Fitting a Minibinder to the Helices of a YlbF Family Regulator

A surface that mixes oily and charged side chains poses two problems at once: a binder must cover the nonpolar patches without depriving nearby polar groups of water or a partner. The target here, a YlbF family regulator or possibly one domain of it, presented such a surface, with leucine, valine and aromatic residues lying among acids, bases and amides on its helices.

The target sequence was: MDQLHQLSGELQRNHTMLASATNFIQAQTMRKRVDELTAEQSRLMDELVELYPDAEARDRYRALSSRIEELQKQIKTSQDIQELRELEGKIESTVGEWVHHFQSMVAALMGAPPPQNA

The starting minibinder, 63 residues long, was: MSIYRLLNRFLLQYLLSKALSFDDDDDGRLARVYRRRAERAFRDWAAEDPEAEEAYERFRRRR

Co-folded model of the target and the binder:
């Protein structure tokens, strides 16, 4: 809980500073800090998932994460406009599933009801 | 305090950071995907947090 609060607040401040940057050096410094904090967020997310008791749920998280990474690679290397449209739809849907699944797992860890669909 | 206030704010920041990591890509497709997901997380956070609701409405009016 405290780590989630701290990282979210620090990232918000750094995103604000990046948006107000007035030169390339300042922007690159803030961009690098944002990247570092994002890596720390990812590590925290993985740690929270490892705490979840059901192995099947943990496996699904990792499968969704791997699917997202694979789709990112395919989008970066494709030269076919139709394929890119299909991949964009797939990755957006897969990120949505990943978000919902992550929320469900963390909510359960904290004793909260499952997330409501938006 | 709803855990979803924290989760939605956390996910908003994560998704914005992911979009930024792809800003230098040639066609911006991945950045655009992550920005759309970030906007959804922003809307979800605004539904849970009155302070976020105010910020979200400012964001919508400027865009």
């Amino acid at each position: 809980m405290d780590q989630l609060h701290q990282l979210s607040g620090e990232l918000q401040r750094n995103h604000t500073m990046l948006a107000s940057a007035t030169n390339f050096i300042q922007a690159q410094t803030m961009r690098k800090r944002v990247d570092e904090l994002t890596a720390e967020q990812s590590r925290l997310m993985d740690e929270l998932v490892e705490l979840y008791p059901d192995a099947e749920a943990r496996d699904r998280y990792r499968a969704l994460s791997s699917r997202i990474e694979e789709l990112q690679k395919q989008i970066k290397t494709s030269q076919d406009i139709q394929e890119l449209r299909e991949l964009e739809g797939k990755i957006e849907s897969t990120v949505g599933e990943w978000v919902h699944h992550f929320q469900s797992m963390v909510a359960a860890l904290m004793g909260a009801p499952p997330p409501q669909n938006a | 305090m709803s855990i979803y206030r924290l989760l939605n704010r956390f996910l908003l920041q994560y998704l914005l950071s992911k979009a930024l990591s792809f800003d230098d890509d040639d066609d911006g497709r991945l950045a655009r995907v992550y920005r759309r997901r970030a906007e959804r997380a922003f809307r979800d956070w605004a539904a849970e947090d009155p302070e976020a609701e105010e910020a979200y409405e400012r964001f919508r009016r400027r865009r």

All structures and effects on binding came from computation rather than measurement, and they may be mistaken.

At the start, the binder's first helix lay against target residues including Met45, Trp98 and Phe102, while its second ran from the target's Gln72 across to Glu88, Glu92 and Val95. Each mutant was made from the running best and compared with it, and every replacement was in the binder.

The first mutant combined p.Phe10Leu, p.Ser21Lys and p.Asp24Arg in the first helix and was predicted to be helpful. Phe10 had rested on the target's Leu4, Gln41 and Met45. The smaller leucine lay against target Leu11 and His15, keeping a backbone hydrogen bond to Gln41. Asp24 had lacked a stable partner, whereas arginine lay along target Arg31 and formed a salt bridge with Asp35, which Lys21 also grazed. Positive charge may have suited that acid, although no replacement could be credited alone. All three entered the running best.

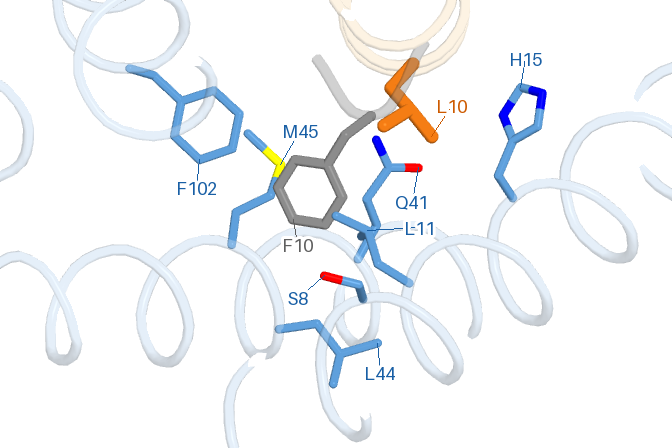
The p.Phe10Leu replacement near target Leu11, His15, Gln41 and Met45, with the old side chain gray, the new one orange and target residues blue. The close-ups each come from a single predicted structure, whose polar contacts are dashed; the text counts only contacts that most of the models share.

Together, p.Leu20Lys, p.Arg24Phe and p.Leu30Ile were predicted to be harmless, leaving the running best unchanged. The binder shifted, Lys20 lost leucine's contact with target Ile25, and Phe24 stayed against target Arg31 without the bridge to Asp35. That bridge therefore seemed dispensable. In the second helix, isoleucine covered the same target residues as Leu30 had, Gln72, Ile75 and Lys76, as might be expected of an equally large nonpolar side chain.

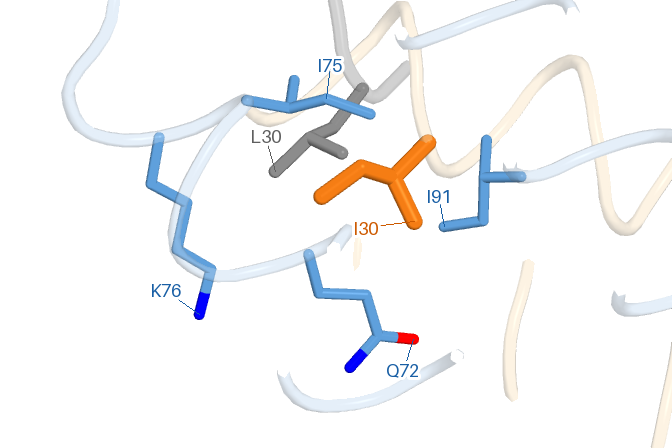
The p.Leu30Ile replacement beside target Gln72, Ile75 and Lys76.

A mutant carrying p.Gln13Met, p.Arg36Tyr and p.Arg37Glu was predicted to be very harmful and was discarded. Methionine could not keep the hydrogen bond from Gln13 to target Thr22. In the second helix, Tyr36 lost the salt bridges to target Glu88 and Glu92, while Glu37 retained contact only with target Val95. Exchanging two positive charges for a neutral ring and an acid probably suited this acidic stretch poorly.

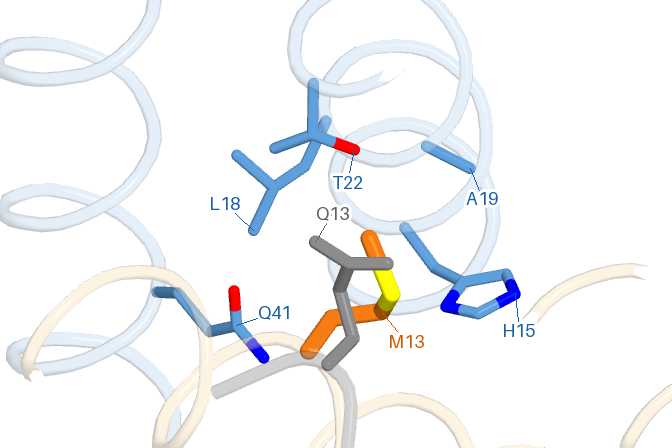
The p.Gln13Met replacement among target His15, Leu18, Ala19 and Thr22.

The pair p.Arg36Asn and p.Arg37Thr was predicted to be harmful and was not kept. Asn36 offered target Glu92 a hydrogen bond in place of arginine's salt bridges, and Thr37 touched target Val95 but no longer Glu92. The binder also moved. Short neutral side chains apparently could not make up for the lost reach and charge.

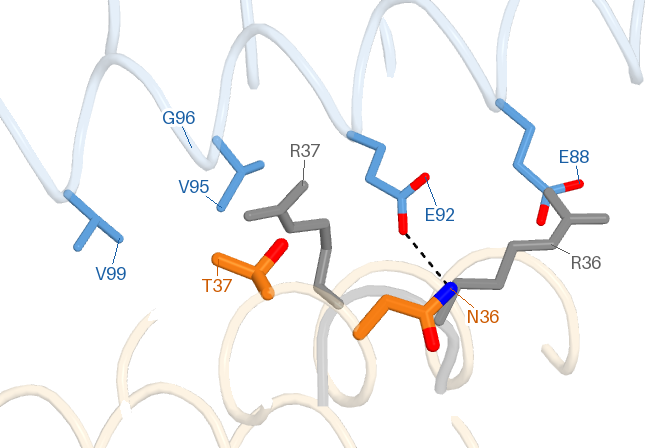
The p.Arg37Thr and p.Arg36Asn replacements facing target Glu88, Glu92 and Val95.

Combining p.Asn8Ala with p.Arg37Glu was predicted to be severely harmful, so the running best stood. In the first helix, alanine removed the hydrogen bond from Asn8 to target Gln103. Glu37 still lay against the target's Glu92 and Val95, but now brought one carboxylate close to another. Repulsion was a plausible cause, though the missing hydrogen bond could have shared the blame.

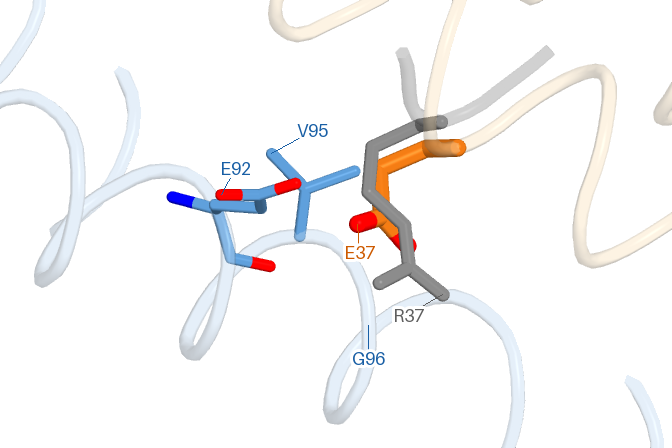
The p.Arg37Glu replacement next to target Glu92 and Val95.

Next came p.Lys18Asn, p.Lys21Asn and p.Arg36His, which were predicted to be harmful and were dropped. In the first helix, Asn18 lost lysine's contact with target Thr38, and Asn21 only brushed the surface around target Asp35. His36 hydrogen-bonded to target Glu92 but formed neither salt bridge. Because histidine is mostly neutral, the mutant had shed positive charge at each position, all near target acids, which may explain the result.

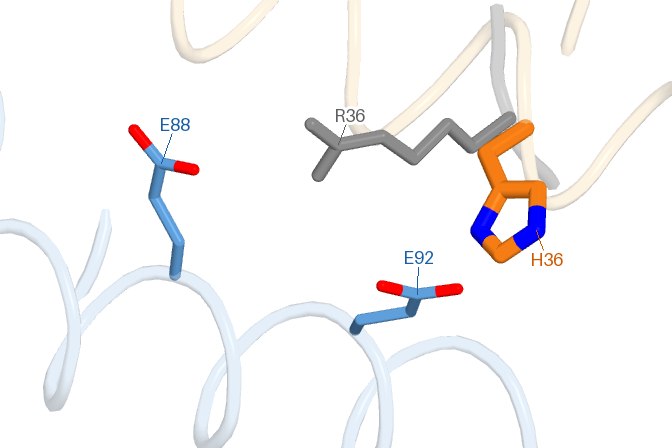
The p.Arg36His replacement opposite target Glu88 and Glu92.

The replacements p.Leu15Ile and p.Phe22Tyr, both in the first helix, were predicted to be harmful and were set aside. Residue 15 traded a glancing contact with target Val95 for one with Val99. Tyr22 stayed against target Gln72 and added a hydrogen bond to it. However, the binder shifted, and its Tyr4 lost a hydrogen bond to the backbone of target Pro113. A local gain may thus have been paid for elsewhere.

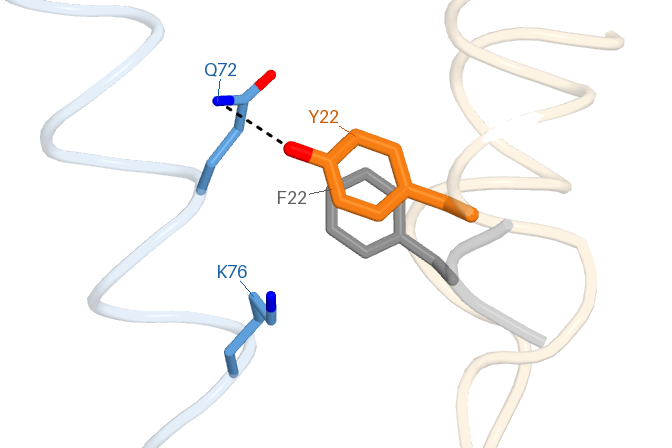
The p.Phe22Tyr replacement near target Gln72 and Lys76.

With p.Leu15Met and p.Arg29Lys, the predicted effect was harmful, and neither was retained. Met15 settled against target Val95 and Trp98, more contact than leucine had made. In the second helix, Lys29 still lay on target Ile75 and Leu84 but lost arginine's salt bridge to Glu88. Lysine keeps the charge without the broad guanidinium group, and that difference may have mattered here.

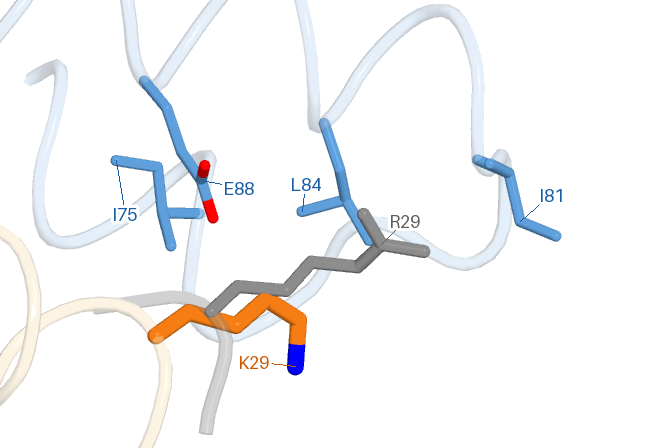
The p.Arg29Lys replacement beside target Ile75, Leu84 and Glu88.

A mutant with p.Phe22Trp and p.Glu51Gln was predicted to be harmful and went no further. The larger ring reached target Lys76 as well as Gln72, while loop residue 51 stayed clear of the target in both forms. Elsewhere, the binder's Leu10 lost its hold on target His15 and Gln41. Extra bulk may have disturbed the seating of the first helix, but the local contacts did not explain the result.

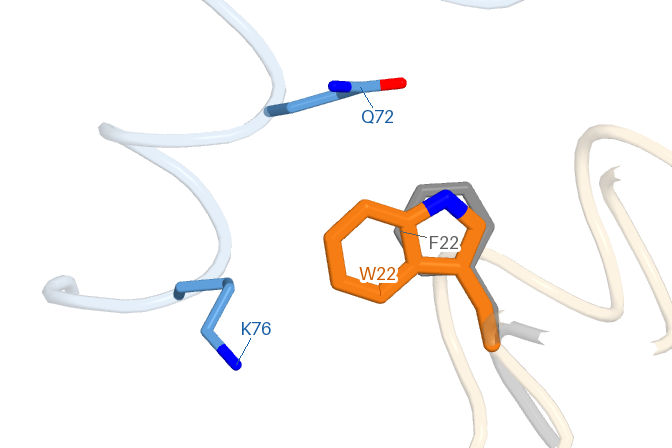
The p.Phe22Trp replacement against target Gln72 and Lys76.

Introducing p.Leu10Asn and p.Arg36Met was predicted to be harmful, and the running best remained. Asn10 kept leucine's contacts with target Leu11 and His15 and hydrogen-bonded to the histidine, but the backbone bond to Gln41 disappeared. Met36 merely skimmed target Glu92. Since methionine is long but uncharged, length alone seemed a poor substitute for Arg36, although burying a polar amide at position 10 could also have been costly.

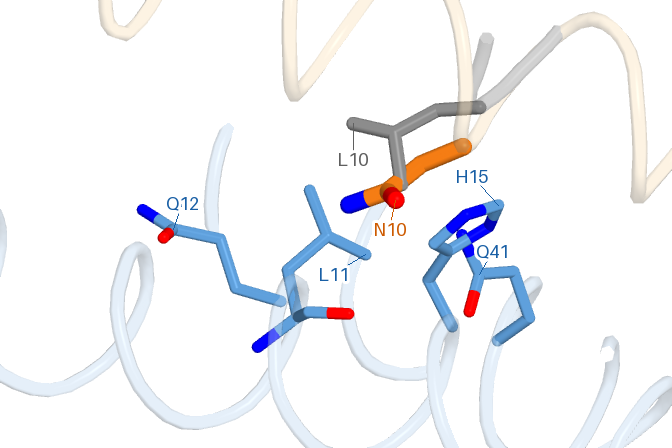
The p.Leu10Asn replacement near target Leu11, His15 and Gln41.

Early in the first helix, p.Tyr4Met and p.Arg9Ile were together predicted to be helpful. Tyr4 had touched target Ala107 and Pro115 and hydrogen-bonded to the backbone of Pro113, whereas methionine lay against Ala107 and Ala112. Arg9 had only grazed target His15, and isoleucine found no lasting partner. The binder shifted, bringing its Leu15 onto target Val99 and its Glu48 into a hydrogen bond with the backbone of target Gln116. The benefit may have come from this reseating, and both replacements joined the running best.

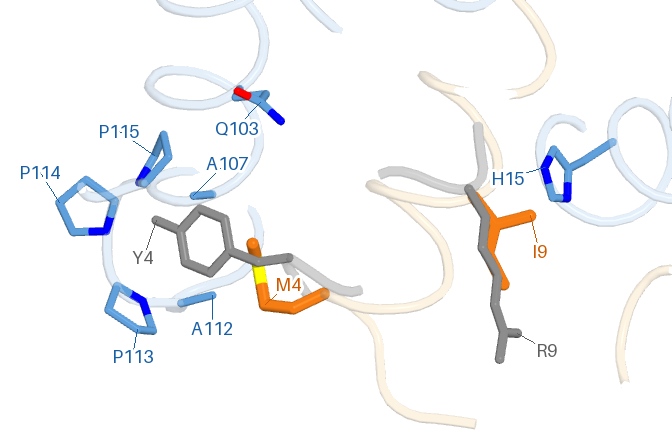
The p.Tyr4Met and p.Arg9Ile replacements with target His15, Ala107, Ala112, Pro113 and Pro115.

The combination of p.Leu16Ile and p.Leu30Ala was predicted to be very harmful and was rejected. Residue 16, in the first helix, had no stable target contact before or after. Ala30, however, lost all of leucine's contacts with the target's Gln72, Ile75 and Lys76. As isoleucine had been tolerated at position 30, the likeliest cause was the loss of nonpolar bulk there.

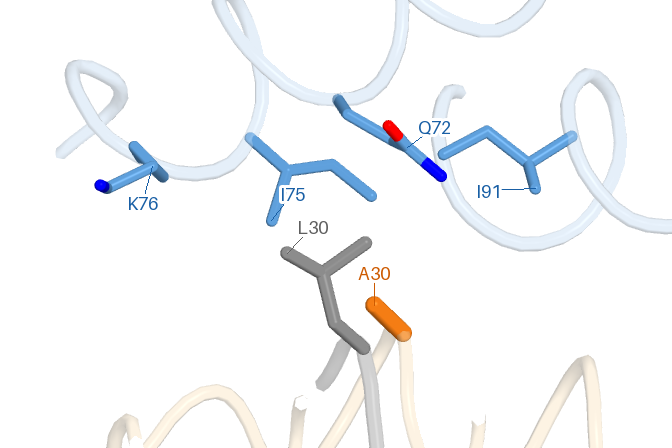
The p.Leu30Ala replacement facing target Gln72, Ile75 and Lys76.

In the second helix, p.Val33Ala and p.Arg37Leu were predicted to be harmless, and the running best did not change. Val33 had rested on target Glu88, Ile91 and Glu92, while alanine just brushed the latter two. Leu37 preserved arginine's contacts with target Glu92 and Val95, and the binder's Arg40 gained a hydrogen bond to the Glu92 backbone. Position 37 apparently did not require a positive charge.

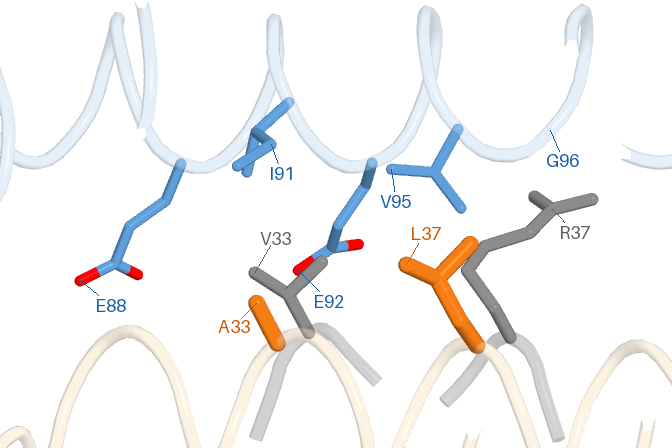
The p.Arg37Leu and p.Val33Ala replacements near target Glu88, Ile91, Glu92 and Val95.

Pairing p.Leu11Phe with p.Arg63Asn was predicted to be harmful, and both were abandoned. In the first helix, Phe11 added target Met45 and Phe102 to leucine's partners, Trp98, Val99 and Gln103. At the C-terminus, Asn63 reached target Gly9 and Gln12, where arginine had made no stable contact. These gains did not account for the outcome, though the ring may have crowded its site, since the binder's Leu15 lost contact with target Val99.

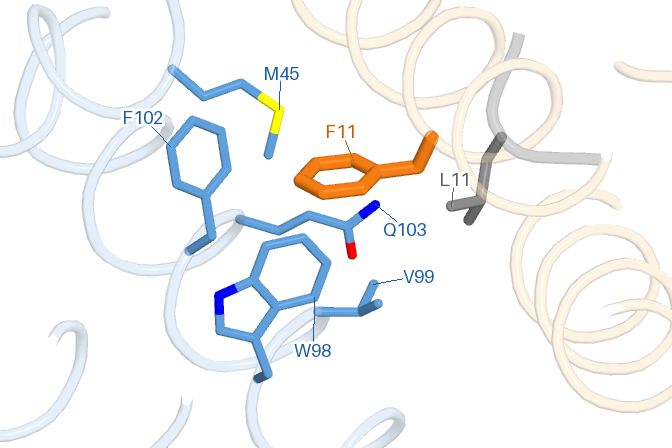
The p.Leu11Phe replacement among target Met45, Trp98, Val99, Phe102 and Gln103.

A mutant bearing p.Arg24Asn, p.Arg37Val and p.Arg40Lys was predicted to be harmless but did not displace the running best. Asn24 gave up the bridge to target Asp35, yet also removed a positive charge from beside target Arg31, so the effects may have cancelled. Val37 kept contact with target Val95, and Lys40 lightly touched target Asn117. Again, a nonpolar residue seemed acceptable at position 37.

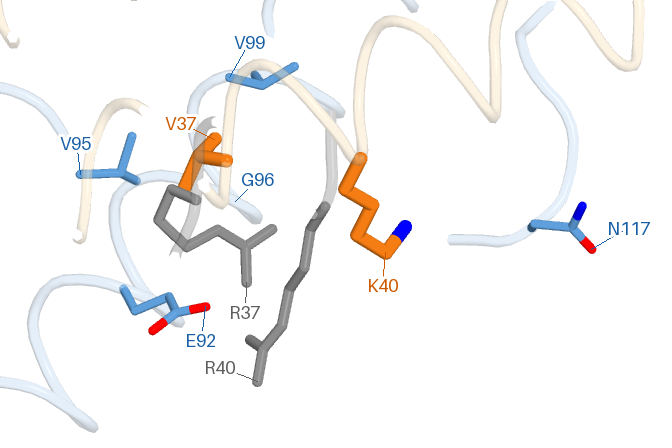
The p.Arg37Val and p.Arg40Lys replacements with target Glu92, Val95 and Asn117.

Two glutamines, introduced by p.Leu6Gln and p.Arg63Gln, were predicted to be helpful. Neither original residue had held a stable contact in the running best. Gln6, in the first helix, now lay against target His5, while Gln63 rested on target Gly9, Gln12 and Arg13 and hydrogen-bonded to Arg13. A neutral amide plausibly suited that basic neighbor better than another arginine. The binder's Leu7 and Leu10 also gained contact with target Phe102. Both replacements were carried forward, their separate contributions unknown.

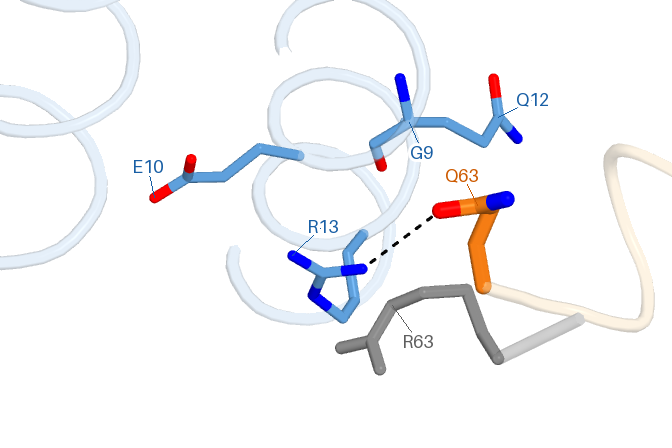
The p.Arg63Gln replacement near target Gly9, Gln12 and Arg13, with the old binder laid onto the new pose.

The second-helix replacements p.Arg29Lys and p.Arg32Leu were predicted to be harmful and were not adopted. Both arginines had formed salt bridges with target Glu88. This time Lys29 kept its bridge but lost its close fit against target Leu84 and Glu88, while Leu32 left the interface. In both mutants containing it, lysine had reproduced only part of what Arg29 did, although the missing charge at position 32 could equally have mattered here.

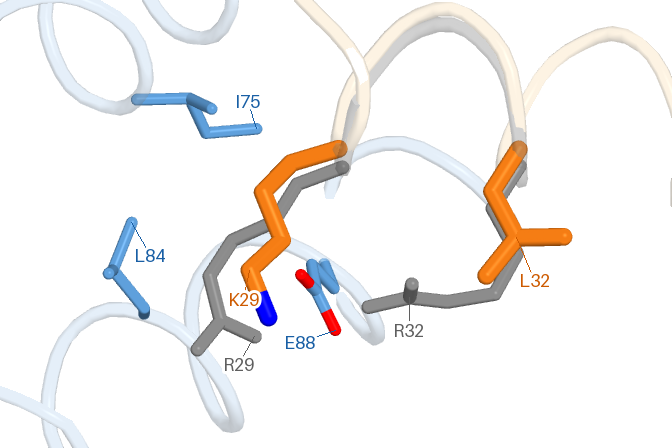
The p.Arg29Lys and p.Arg32Leu replacements near target Leu84 and Glu88.

Taken together, p.Arg24Ala, p.Asp27Ser and p.Leu30Gly were predicted to be severely harmful, leaving the running best in place. Ala24 lost contact with target Leu18 and Asp35, and Ser27, in the loop, no longer touched target Lys76. Gly30 vacated the patch around target Ile75 and, being flexible, may have weakened its own helix. Given the earlier tolerance at position 24, the loss of Leu30 was the leading suspect.

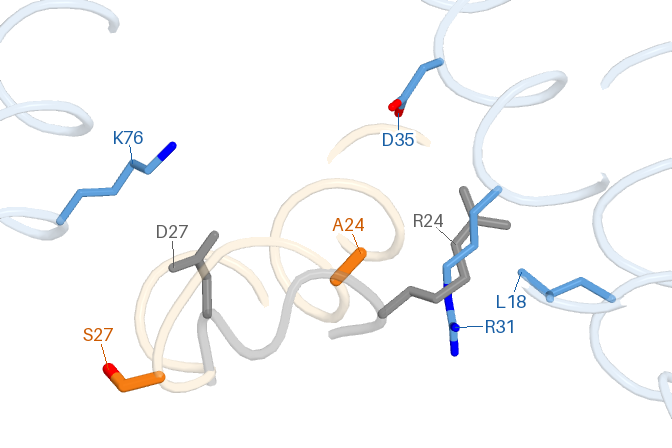
The p.Arg24Ala and p.Asp27Ser replacements with target Leu18, Arg31, Asp35 and Lys76.

For p.Tyr34Ala with p.Arg40Met, both in the second helix, the predicted effect was very harmful, and the mutant was discarded. Tyr34 had hydrogen-bonded to target Gln72 and rested on Val95, whereas Arg40 had lacked a stable partner. The mutant could not be placed reliably on the target, so its contacts were unknown. Losing a tyrosine that linked two target helices was the more likely explanation.

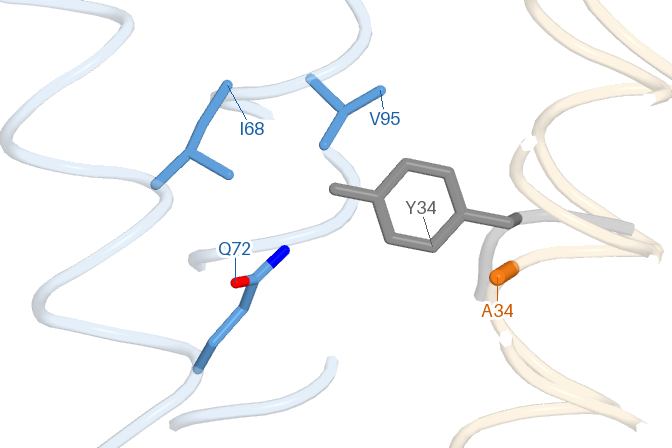
The p.Tyr34Ala replacement near target Ile68, Gln72 and Val95, with the mutant laid onto the earlier design's pose.

The best design overall carried p.Tyr4Met, p.Leu6Gln, p.Arg9Ile, p.Phe10Leu, p.Ser21Lys, p.Asp24Arg and p.Arg63Gln. It was predicted to be far better than the starting binder, and its interface was modelled with confidence.

Its sequence was: MSIMRQLNILLLQYLLSKALKFDRDDDGRLARVYRRRAERAFRDWAAEDPEAEEAYERFRRRQ

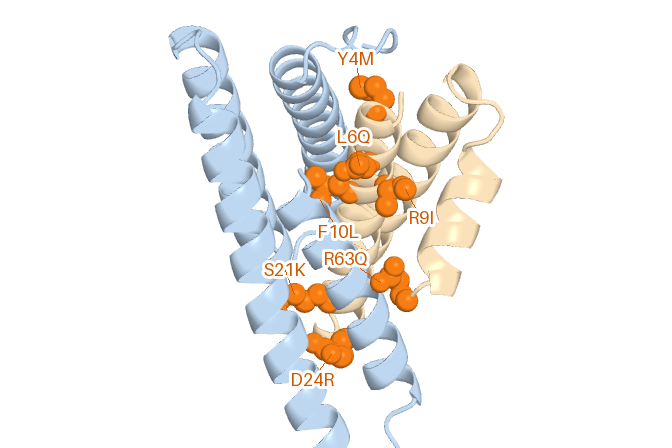
The final complex, with the target pale blue, the binder pale orange and side chains that differ from the start shown as orange spheres.

For this target, the predictions favored a first helix with moderately sized nonpolar side chains, Met4, Leu7, Leu10, Leu11 and Leu15, covering the target surface around Trp98, Val99, Phe102 and Ala107, with Tyr14 against target Met45 and Trp98. They favored neutral amides at the polar edges: Asn8 for target Gln103, Gln6 for target His5 and Gln63 for target Arg13. On the second helix, they favored leucine or isoleucine at position 30 against target Ile75, tyrosine at 34 between target Gln72 and Val95, and arginines at 29, 32 and 36 facing target Glu88 and Glu92. Position 24 was permissive, and position 37 accepted arginine, leucine or valine.

The predictions weighed most heavily against mutants that placed an acid at binder position 37 or stripped away the side chain at 30 or 34. They also disfavored those that removed Arg36 or enlarged residue 11 or 22, even when contacts were added. Because replacements were always tried in groups, each of these preferences remained an inference.